Scientist: The target is a glycosyltransferase from Companilactobacillus.

Target sequence: MTKEAYIIFSKIPEPGYVKTRLQPDLSAEESARVQLIMLNKLIRNSKELSKSMTIFFAYQGFDNLITSRFLSGLPSFIHTFPQKQGSLGMKMSSAIQNVQDQGFGHVILTGSDVPQLNSEIIYKANESLNTNNIVLGPTYDGGYYLFGTSIYNVDPYLNTDISWSTSSVLDTTINLIHESNQKLYLMPTMVDVDFKADLNKVKEYVEE

Starting minibinder sequence: MKDEEEDLEKLIKFLKMFLKVLIEEFEKLVKKKENGEEISEDDIEYFMQLLNEVIKLLQDIIEIYERIKKQ

A model of the two together, with the target as the first chain:
Amino acid sequence: MTKEAYIIFSKIPEPGYVKTRLQPDLSAEESARVQLIMLNKLIRNSKELSKSMTIFFAYQGFDNLITSRFLSGLPSFIHTFPQKQGSLGMKMSSAIQNVQDQGFGHVILTGSDVPQLNSEIIYKANESLNTNNIVLGPTYDGGYYLFGTSIYNVDPYLNTDISWSTSSVLDTTINLIHESNQKLYLMPTMVDVDFKADLNKVKEYVEE
Amino acid sequence: MKDEEEDLEKLIKFLKMFLKVLIEEFEKLVKKKENGEEISEDDIEYFMQLLNEVIKLLQDIIEIYERIKKQ
């Protein structure tokens, strides 16, 4: 039987360390609160997922005390581990490999910046891996909110020369996947929260 | 000590963030009640988790304060 895992890939919501693009319009405390709200929504949605998937939280913490307190408050079904240092791609690839090394055949990884994300999206992404090697969930700004895999060693698609935080990330990643003759599935495109204007558009999803 | 005072400041900032979230969630539950909407078991569970985190943070803060006071 294929073991299936979902990785929540996120920073610990510490003021001054999260959502720095929002800070021109919001205080450090307000920005961290937005991150906390979005992360908590993912955690709540993961309870249903935990009935059929193993849930991981791959975190980036900045202060040991705050990190310890935040982790201690997570539901007991969530397995936590720190992200490795390095580029975003190296962090994501190593987080996926860490979970794959524990015997999981399907691994779905998402960030916390997309308020539209729900358990049905994660189930669909996982289902797509029955017939595809890689699944991506695009964002309108040219990145992706979801990366999932049924194949071992995703370094060629993640831990490579990618200009992270650019509008070309999605297209570059798609090309790398196709060049490797891997079968790709695309999830619906979504909006991530990067600016105050984006926050206003998705406020009612976050407040749900 | 200085390290304990810094820990206290960090915990207070973190507590303030959780308090604002807890208050917002409470207000959502009140609004549901006023609108005749059902408050789900998941809604209550989430509110209780937030409340428990606030309580734990307060306990940590009190513990550090008591250690500072004894020095």
């Amino acid at each position: 039987m294929t073991k299936e895992a979902y990785i929540i890939f996120s920073k610990i919501p510490e003021p001054g360390y999260v959502k720095t693009r929002l800070q021109p319009d919001l205080s450090a405390e307000e920005s961290a609160r937005v991150q906390l709200i979005m992360l908590n929504k993912l955690i709540r949605n993961s309870k249903e997922l935990s009935k059929s998937m193993t849930i991981f939280f791959a975190y980036q913490g900045f202060d040991n005390l705050i990190t310890s307190r935040f982790l201690s408050g997570l539901p007991s079904f969530i397995h936590t581990f720190p992200q490795k240092q390095g580029s975003l791609g190296m962090k994501m690839s190593s987080a996926i490999q860490n979970v794959q090394d524990q015997g999981f055949g399907h691994v779905i990884l998402t960030g916390s910046d997309v308020p539209q994300l729900n358990s049905e999206i994660i189930y669909k992404a996982n289902e797509s891996l029955n017939t595809n090697n890689i699944v991506l969930g695009p964002t309108y700004d040219g990145g992706y909110y979801l990366f999932g895999t049924s194949i071992y060693n995703v370094d060629p698609y993640l831990n490579t020369d990618i200009s992270w935080s650019t509008s070309s990330v999605l297209d570059t990643t798609i090309n790398l996947i196709h060049e490797s003759n891997q079968k790709l599935y695309l999830m619906p495109t979504m909006v991530d929260v990067d600016f105050k204007a984006d926050l206003n558009k998705v406020k009612e999803y976050v407040e749900e | 000590m200085k390290d304990e005072e810094e820990d206290l400041e960090k915990l207070i900032k973190f507590l303030k963030m959780f308090l604002k979230v807890l208050i917002e969630e409470f207000e959502k539950l009140v609004k549901k009640k006023e609108n005749g909407e059902e408050i789900s078991e998941d809604d209550i569970e989430y509110f209780m988790q937030l409340l428990n985190e606030v309580i734990k943070l307060l306990q940590d803060i009190i513990e550090i304060y008591e250690r500072i006071k004894k020095q």

Colleague: The structures and binding effects, however plausible, are all computed predictions rather than measurements.

Scientist: Can you tell me whether L57I in the binder improves or worsens binding to the target?

Colleague: It's predicted to improve it. On the binder's second helix, leucine and isoleucine both rest against the target's R69, so the contacts don't explain the gain. This candidate becomes the baseline, the design that further swaps build on.

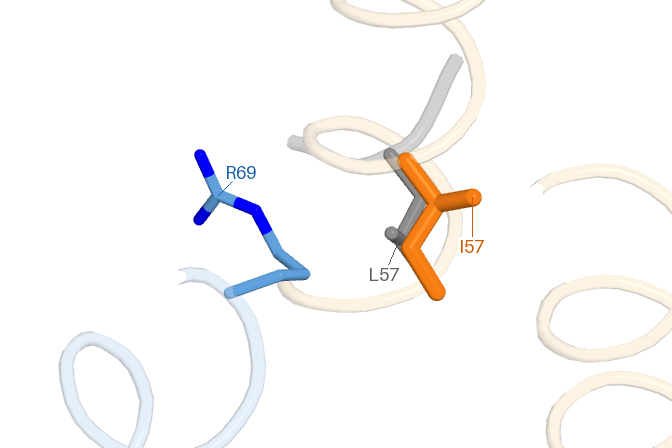
L57I beside target R69, with the old side chain in gray, the new one in orange and the target in blue. Throughout, dashed lines are the polar contacts of just the one model drawn; the description keeps to bonds found in a majority of the models.

Scientist: Does K20R tend to improve or spoil binding?

Colleague: It seems to do neither in the predictions. Lysine on the first helix lies against the target's R33. Arginine keeps that contact but sets its positive charge near R33's own, which probably offers no advantage. The baseline keeps K20.

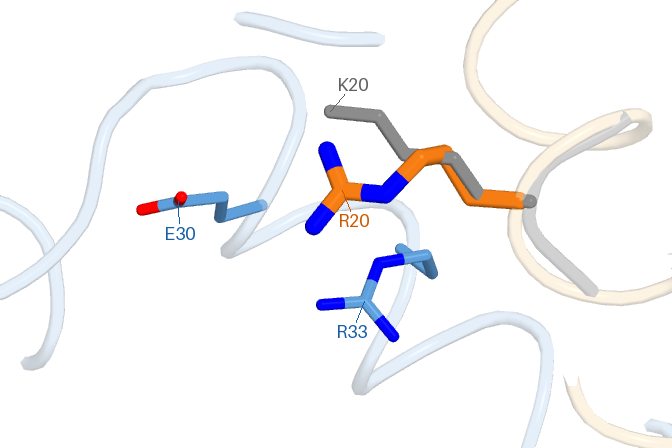
K20R with target residues E30 and R33.

Scientist: Should I prioritize M17S when choosing which binders to make?

Colleague: No, predicted binding falls sharply. Methionine on the first helix nestles against the target's A32, R33 and L36. Serine keeps R33 and hydrogen-bonds to the target backbone at E29, but loses A32 and L36. Although binder V21 picks up L36, the new contacts apparently can't replace a nonpolar side chain here. We drop the swap.

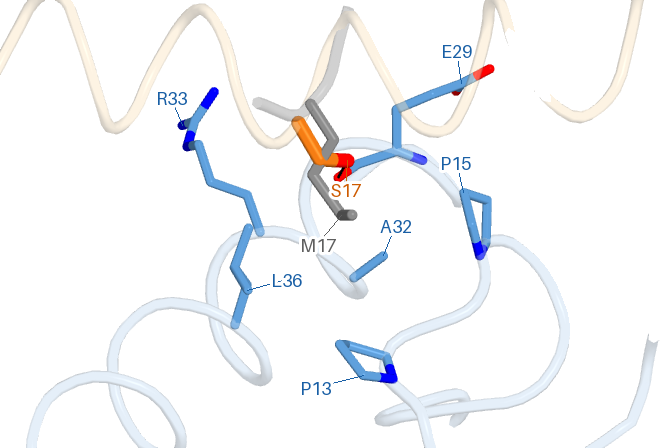
M17S with target residues E29, A32, R33 and L36.

Scientist: Does D42E improve or worsen binding?

Colleague: Neither; it's predicted to be neutral. Aspartate on the second helix forms a salt bridge with the target's R44. The longer glutamate only grazes R44, and binder D43 loses its bridge to it too, suggesting that these charge pairs contribute little. The baseline stands.

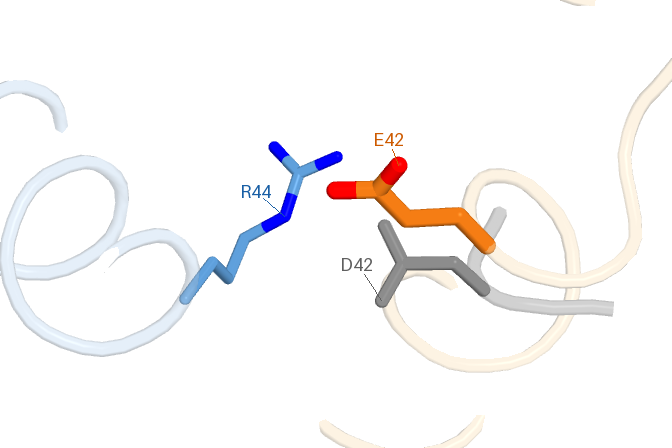
D42E with target residue R44.

Scientist: Could you let me know whether L50F tends to improve or spoil binding?

Colleague: It tends to spoil predicted binding. Leucine on the second helix hardly reaches the target's N40. Phenylalanine presses against it, while binder Y46 loses its hydrogen bond to N40. The bulky ring may be crowding a polar spot, so L50 stays.

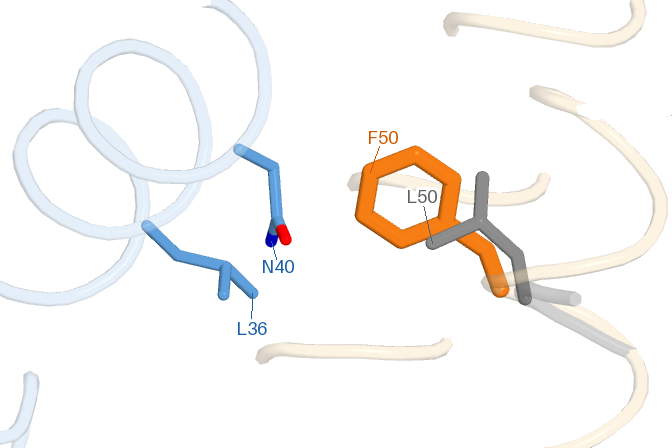
L50F with target residues L36 and N40.

Scientist: Should I prioritize a candidate with F14N?

Colleague: No, expected binding drops steeply. Phenylalanine on the first helix lies across the target's I66, R69 and F70. The asparagine candidate can't be placed reliably on the target, so its contacts are unknown. A small polar amide is presumably a poor cover for this largely hydrophobic patch. We keep F14.

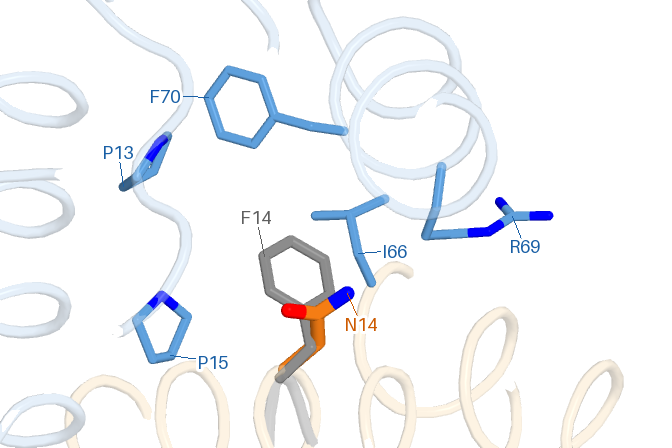
F14N laid onto the earlier design's pose, with target residues I66, R69 and F70.

Scientist: Can you tell me whether F18L improves or worsens binding?

Colleague: It's predicted to worsen it greatly. The ring on the first helix meets the target's L36, which leucine scarcely reaches. Binder K10 also loses touch with target I66, and binder F14 with target R69. The ring may help seat its neighbours as well as itself, and it stays in the baseline.

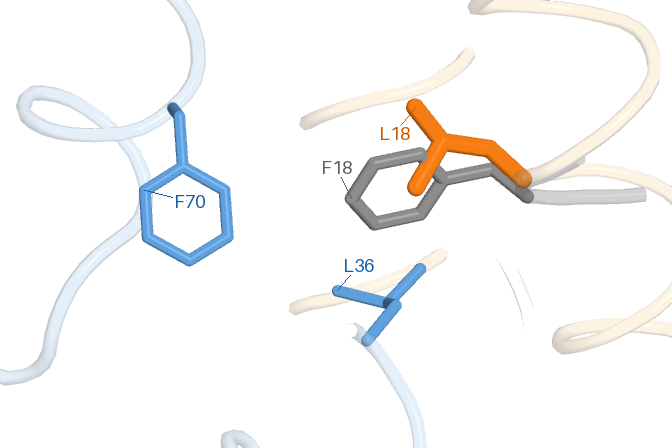
F18L with target residues L36 and F70.

Scientist: Does K16R tend to help or spoil binding?

Colleague: Neither, by the predictions. Lysine at this first-helix position has no consistent partner on the target. Arginine reaches the target's E29 and forms a salt bridge, but such a pair may only repay the cost of shedding water and fixing a flexible side chain. The baseline is unchanged.

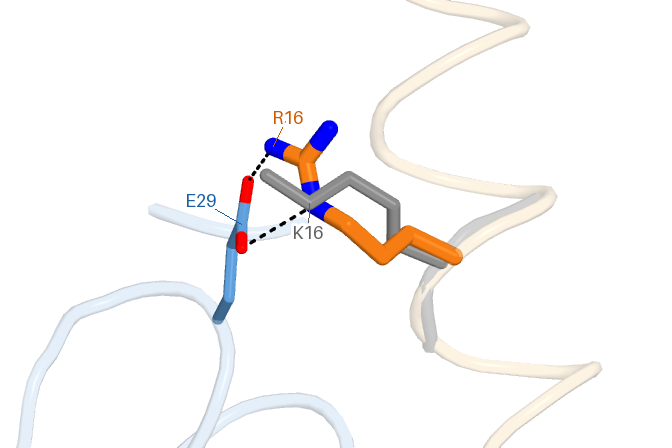
K16R with target residue E29.

Scientist: Should F14L be a priority when I choose what to make?

Colleague: No, computed binding falls. Leucine keeps the first helix in contact with the target's I66 and R69 but loses F70. Taken with the asparagine result, this suggests that hydrophobicity does part of the job, and the ring's reach or aromatic character does the rest. F14 remains.

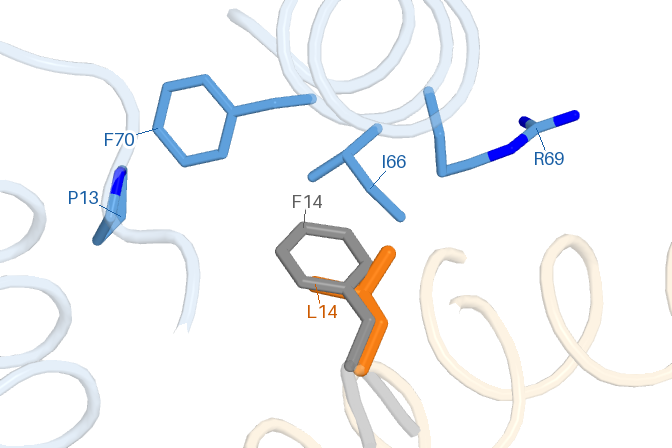
F14L with target residues I66, R69 and F70.

Scientist: Does E24Y improve or worsen binding?

Colleague: Neither; the modelled effect looks neutral. Glutamate on the first helix makes a salt bridge with the target's R33. Tyrosine gives that up to lie against the target's I37, V202 and Y205. Elsewhere, binder M17 and V21 gain target P15 and L36 respectively, while binder K56 leaves target R69. The gains and losses may cancel, and we keep E24.

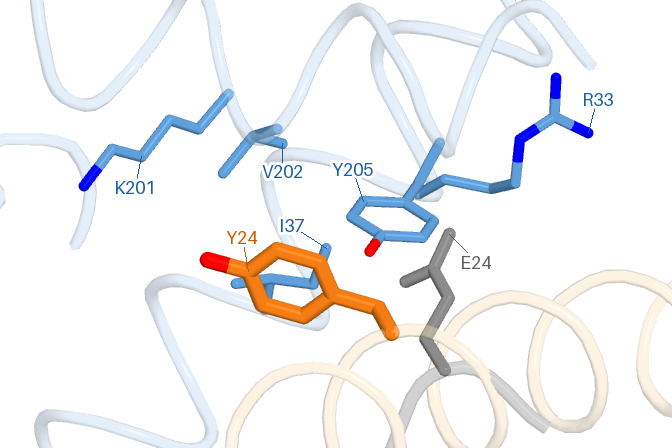
E24Y with target residues R33, I37, V202 and Y205.

Scientist: I'd like to know whether Q49I tends to improve or spoil binding.

Colleague: It's expected to spoil it. Both glutamine and isoleucine on the second helix only brush the target's G73, so the contacts leave the loss unexplained. The baseline keeps Q49.

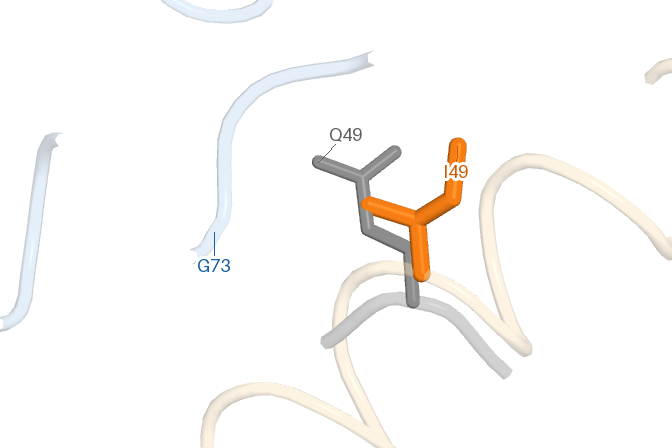
Q49I with target residue G73.

Scientist: Should I prioritize M17V?

Colleague: Yes, predicted binding rises. Valine holds methionine's contacts with the target's A32, R33 and L36 and adds E29. Along the same first helix, binder L11 now meets target I66. Since serine fares so poorly, smallness alone is unlikely to be the reason; a compact side chain that is also nonpolar may let the helix settle better. This candidate, carrying L57I and M17V, is the new baseline.

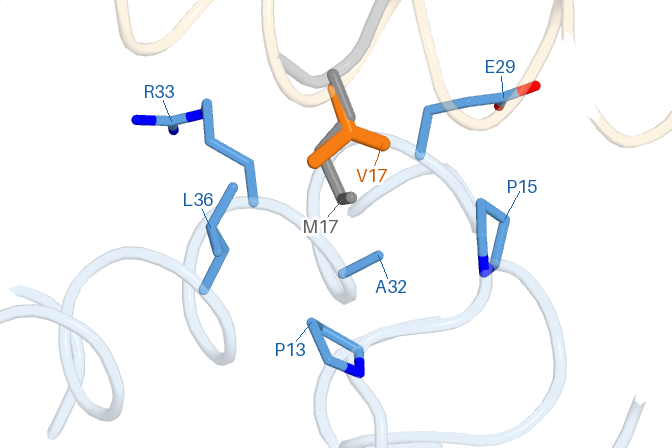
M17V with target residues E29, A32, R33 and L36.

Scientist: On this baseline, does F18L improve or worsen binding?

Colleague: It worsens predicted binding. Here phenylalanine touches both L36 and F70 of the target, whereas leucine just skims L36. Binder D7 also loses target L65, and binder K10 and L11 lose target I66. Leucine falls short with either residue at 17, which supports the idea that the ring steadies the first helix. F18 stays.

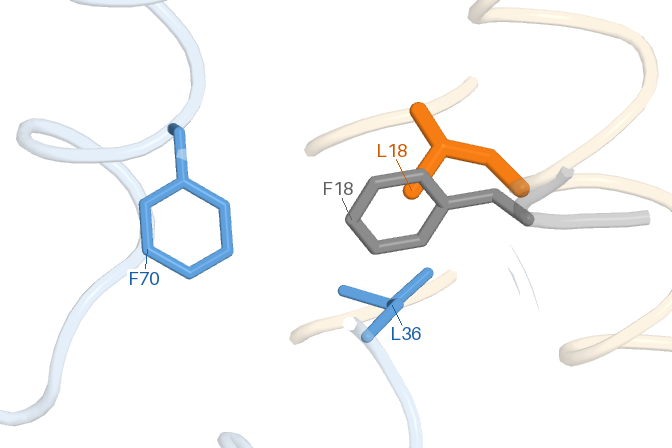
F18L in the V17 design, with target residues L36 and F70.

Scientist: Does D60T tend to improve or spoil binding?

Colleague: It tends to spoil it in the predictions. Aspartate on the second helix forms a salt bridge with the target's R69, while uncharged threonine makes only glancing contact with target L65 and R69. Binder E53 takes up a bridge to R69, but that apparently doesn't compensate. We keep D60.

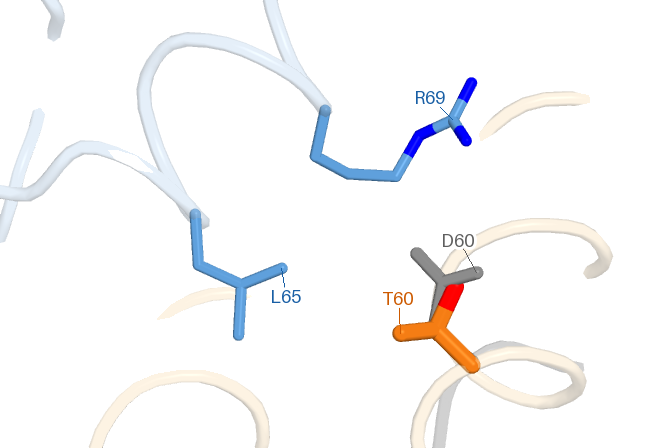
D60T with target residues L65 and R69.

Scientist: Should I favor E53M when choosing candidates?

Colleague: Yes, computed binding rises. Glutamate on the second helix sits against the target's G73. Methionine instead lies along the target's R69 and F70. Its flexible, nonpolar chain probably suits the arginine's carbon stem and the aromatic ring, extending the hydrophobic cluster around binder F14 and F18. E53M joins L57I and M17V in the baseline.

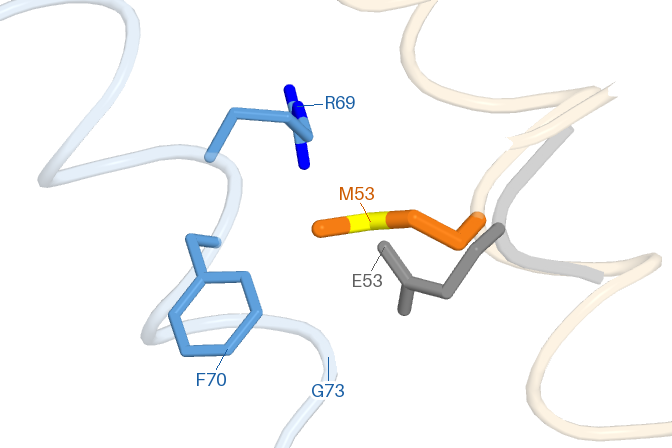
E53M with target residues R69, F70 and G73.

Scientist: Can you tell me whether Y46H improves or worsens binding?

Colleague: Neither; the prediction is about even. Tyrosine on the second helix rests against the target's N40 and R44 and hydrogen-bonds to N40. Histidine keeps both contacts without the bond. That bond therefore seems dispensable, and its loss alone probably doesn't explain L50F. The baseline retains Y46.

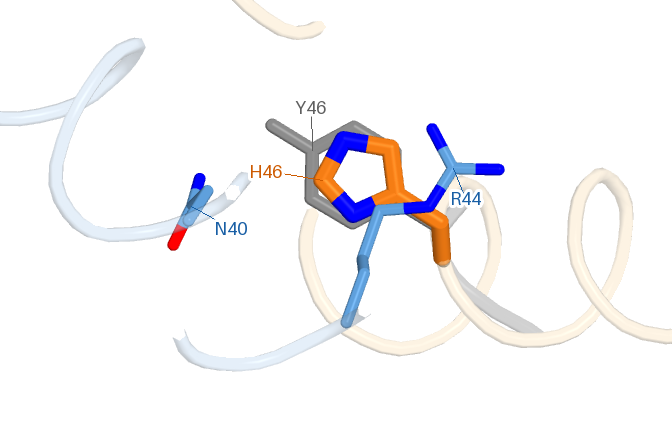
Y46H with target residues N40 and R44.

Scientist: With the present baseline, does K16R tend to improve or spoil binding?

Colleague: It seems to do neither to modelled binding. Arginine again makes a salt bridge from the first helix to the target's E29, where lysine has no lasting contact. Binder Q49 meanwhile loses a hydrogen bond to the target backbone at G73. The added bridge brings no net gain in either setting, so K16 stays.

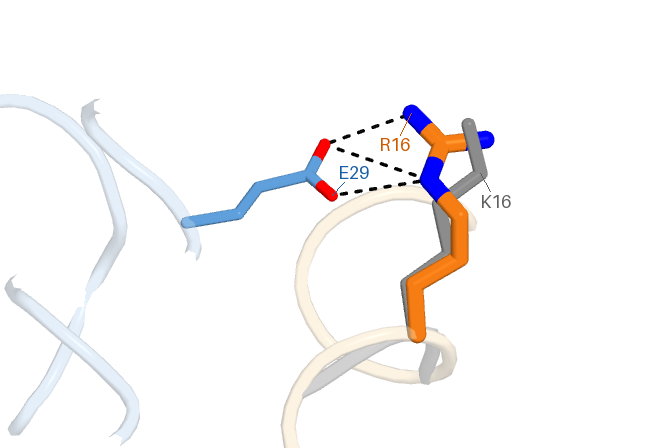
K16R in the V17 and M53 design, with target residue E29.

Scientist: Should I prioritize D60N?

Colleague: No, predicted binding falls. Asparagine has nearly aspartate's shape, but the salt bridge from the second helix to the target's R69 becomes a hydrogen bond. Binder K13 also loses target E29, and binder Q49 its bond to the backbone of target G73. With threonine falling short too, the negative charge is likely what matters. D60 remains.

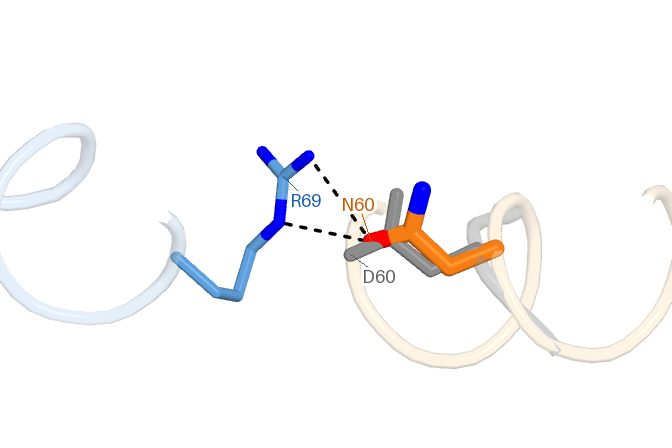
D60N with target residue R69.

Scientist: Which candidate comes out best overall?

Colleague: The one carrying M17V, E53M and L57I. It's predicted to bind far better than the starting design, and its interface is modelled with confidence.

Its sequence is: MKDEEEDLEKLIKFLKVFLKVLIEEFEKLVKKKENGEEISEDDIEYFMQLLNMVIKILQDIIEIYERIKKQ

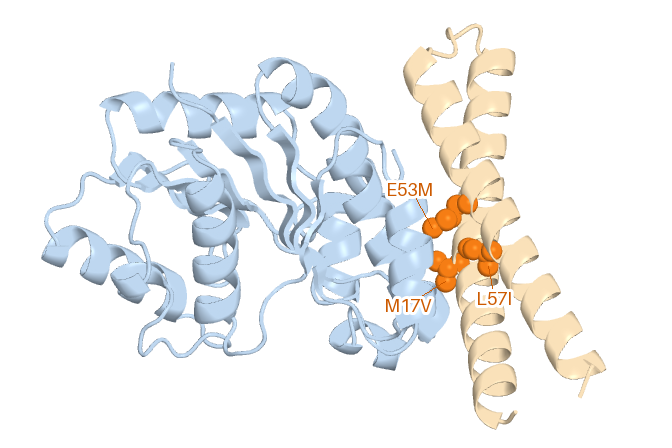
The whole final complex, with the target in pale blue, the binder in pale orange and the side chains changed by M17V, E53M and L57I as orange spheres.

Scientist: So what does this target want from a binder?

Colleague: The predictions favor nonpolar cover for the target's A32, L36, I66 and F70. On the binder's first helix, that means phenylalanine at 14 and 18, where leucine is not enough, and a compact hydrophobic residue at 17, where valine beats methionine. On the second helix, they favor methionine at 53, isoleucine at 57 and negatively charged aspartate at 60, all gathered around the target's R69.

They argue against small polar residues at binder positions 14 and 17, removing the charge at 60, phenylalanine at 50 and isoleucine at 49. The swaps tried at 16, 20, 24, 42 and 46 make little difference, so a salt bridge or hydrogen bond isn't automatically worth having. Predicted binding seems to rest mainly on a well-fitted hydrophobic centre, with binder D60 paired to target R69 beside it.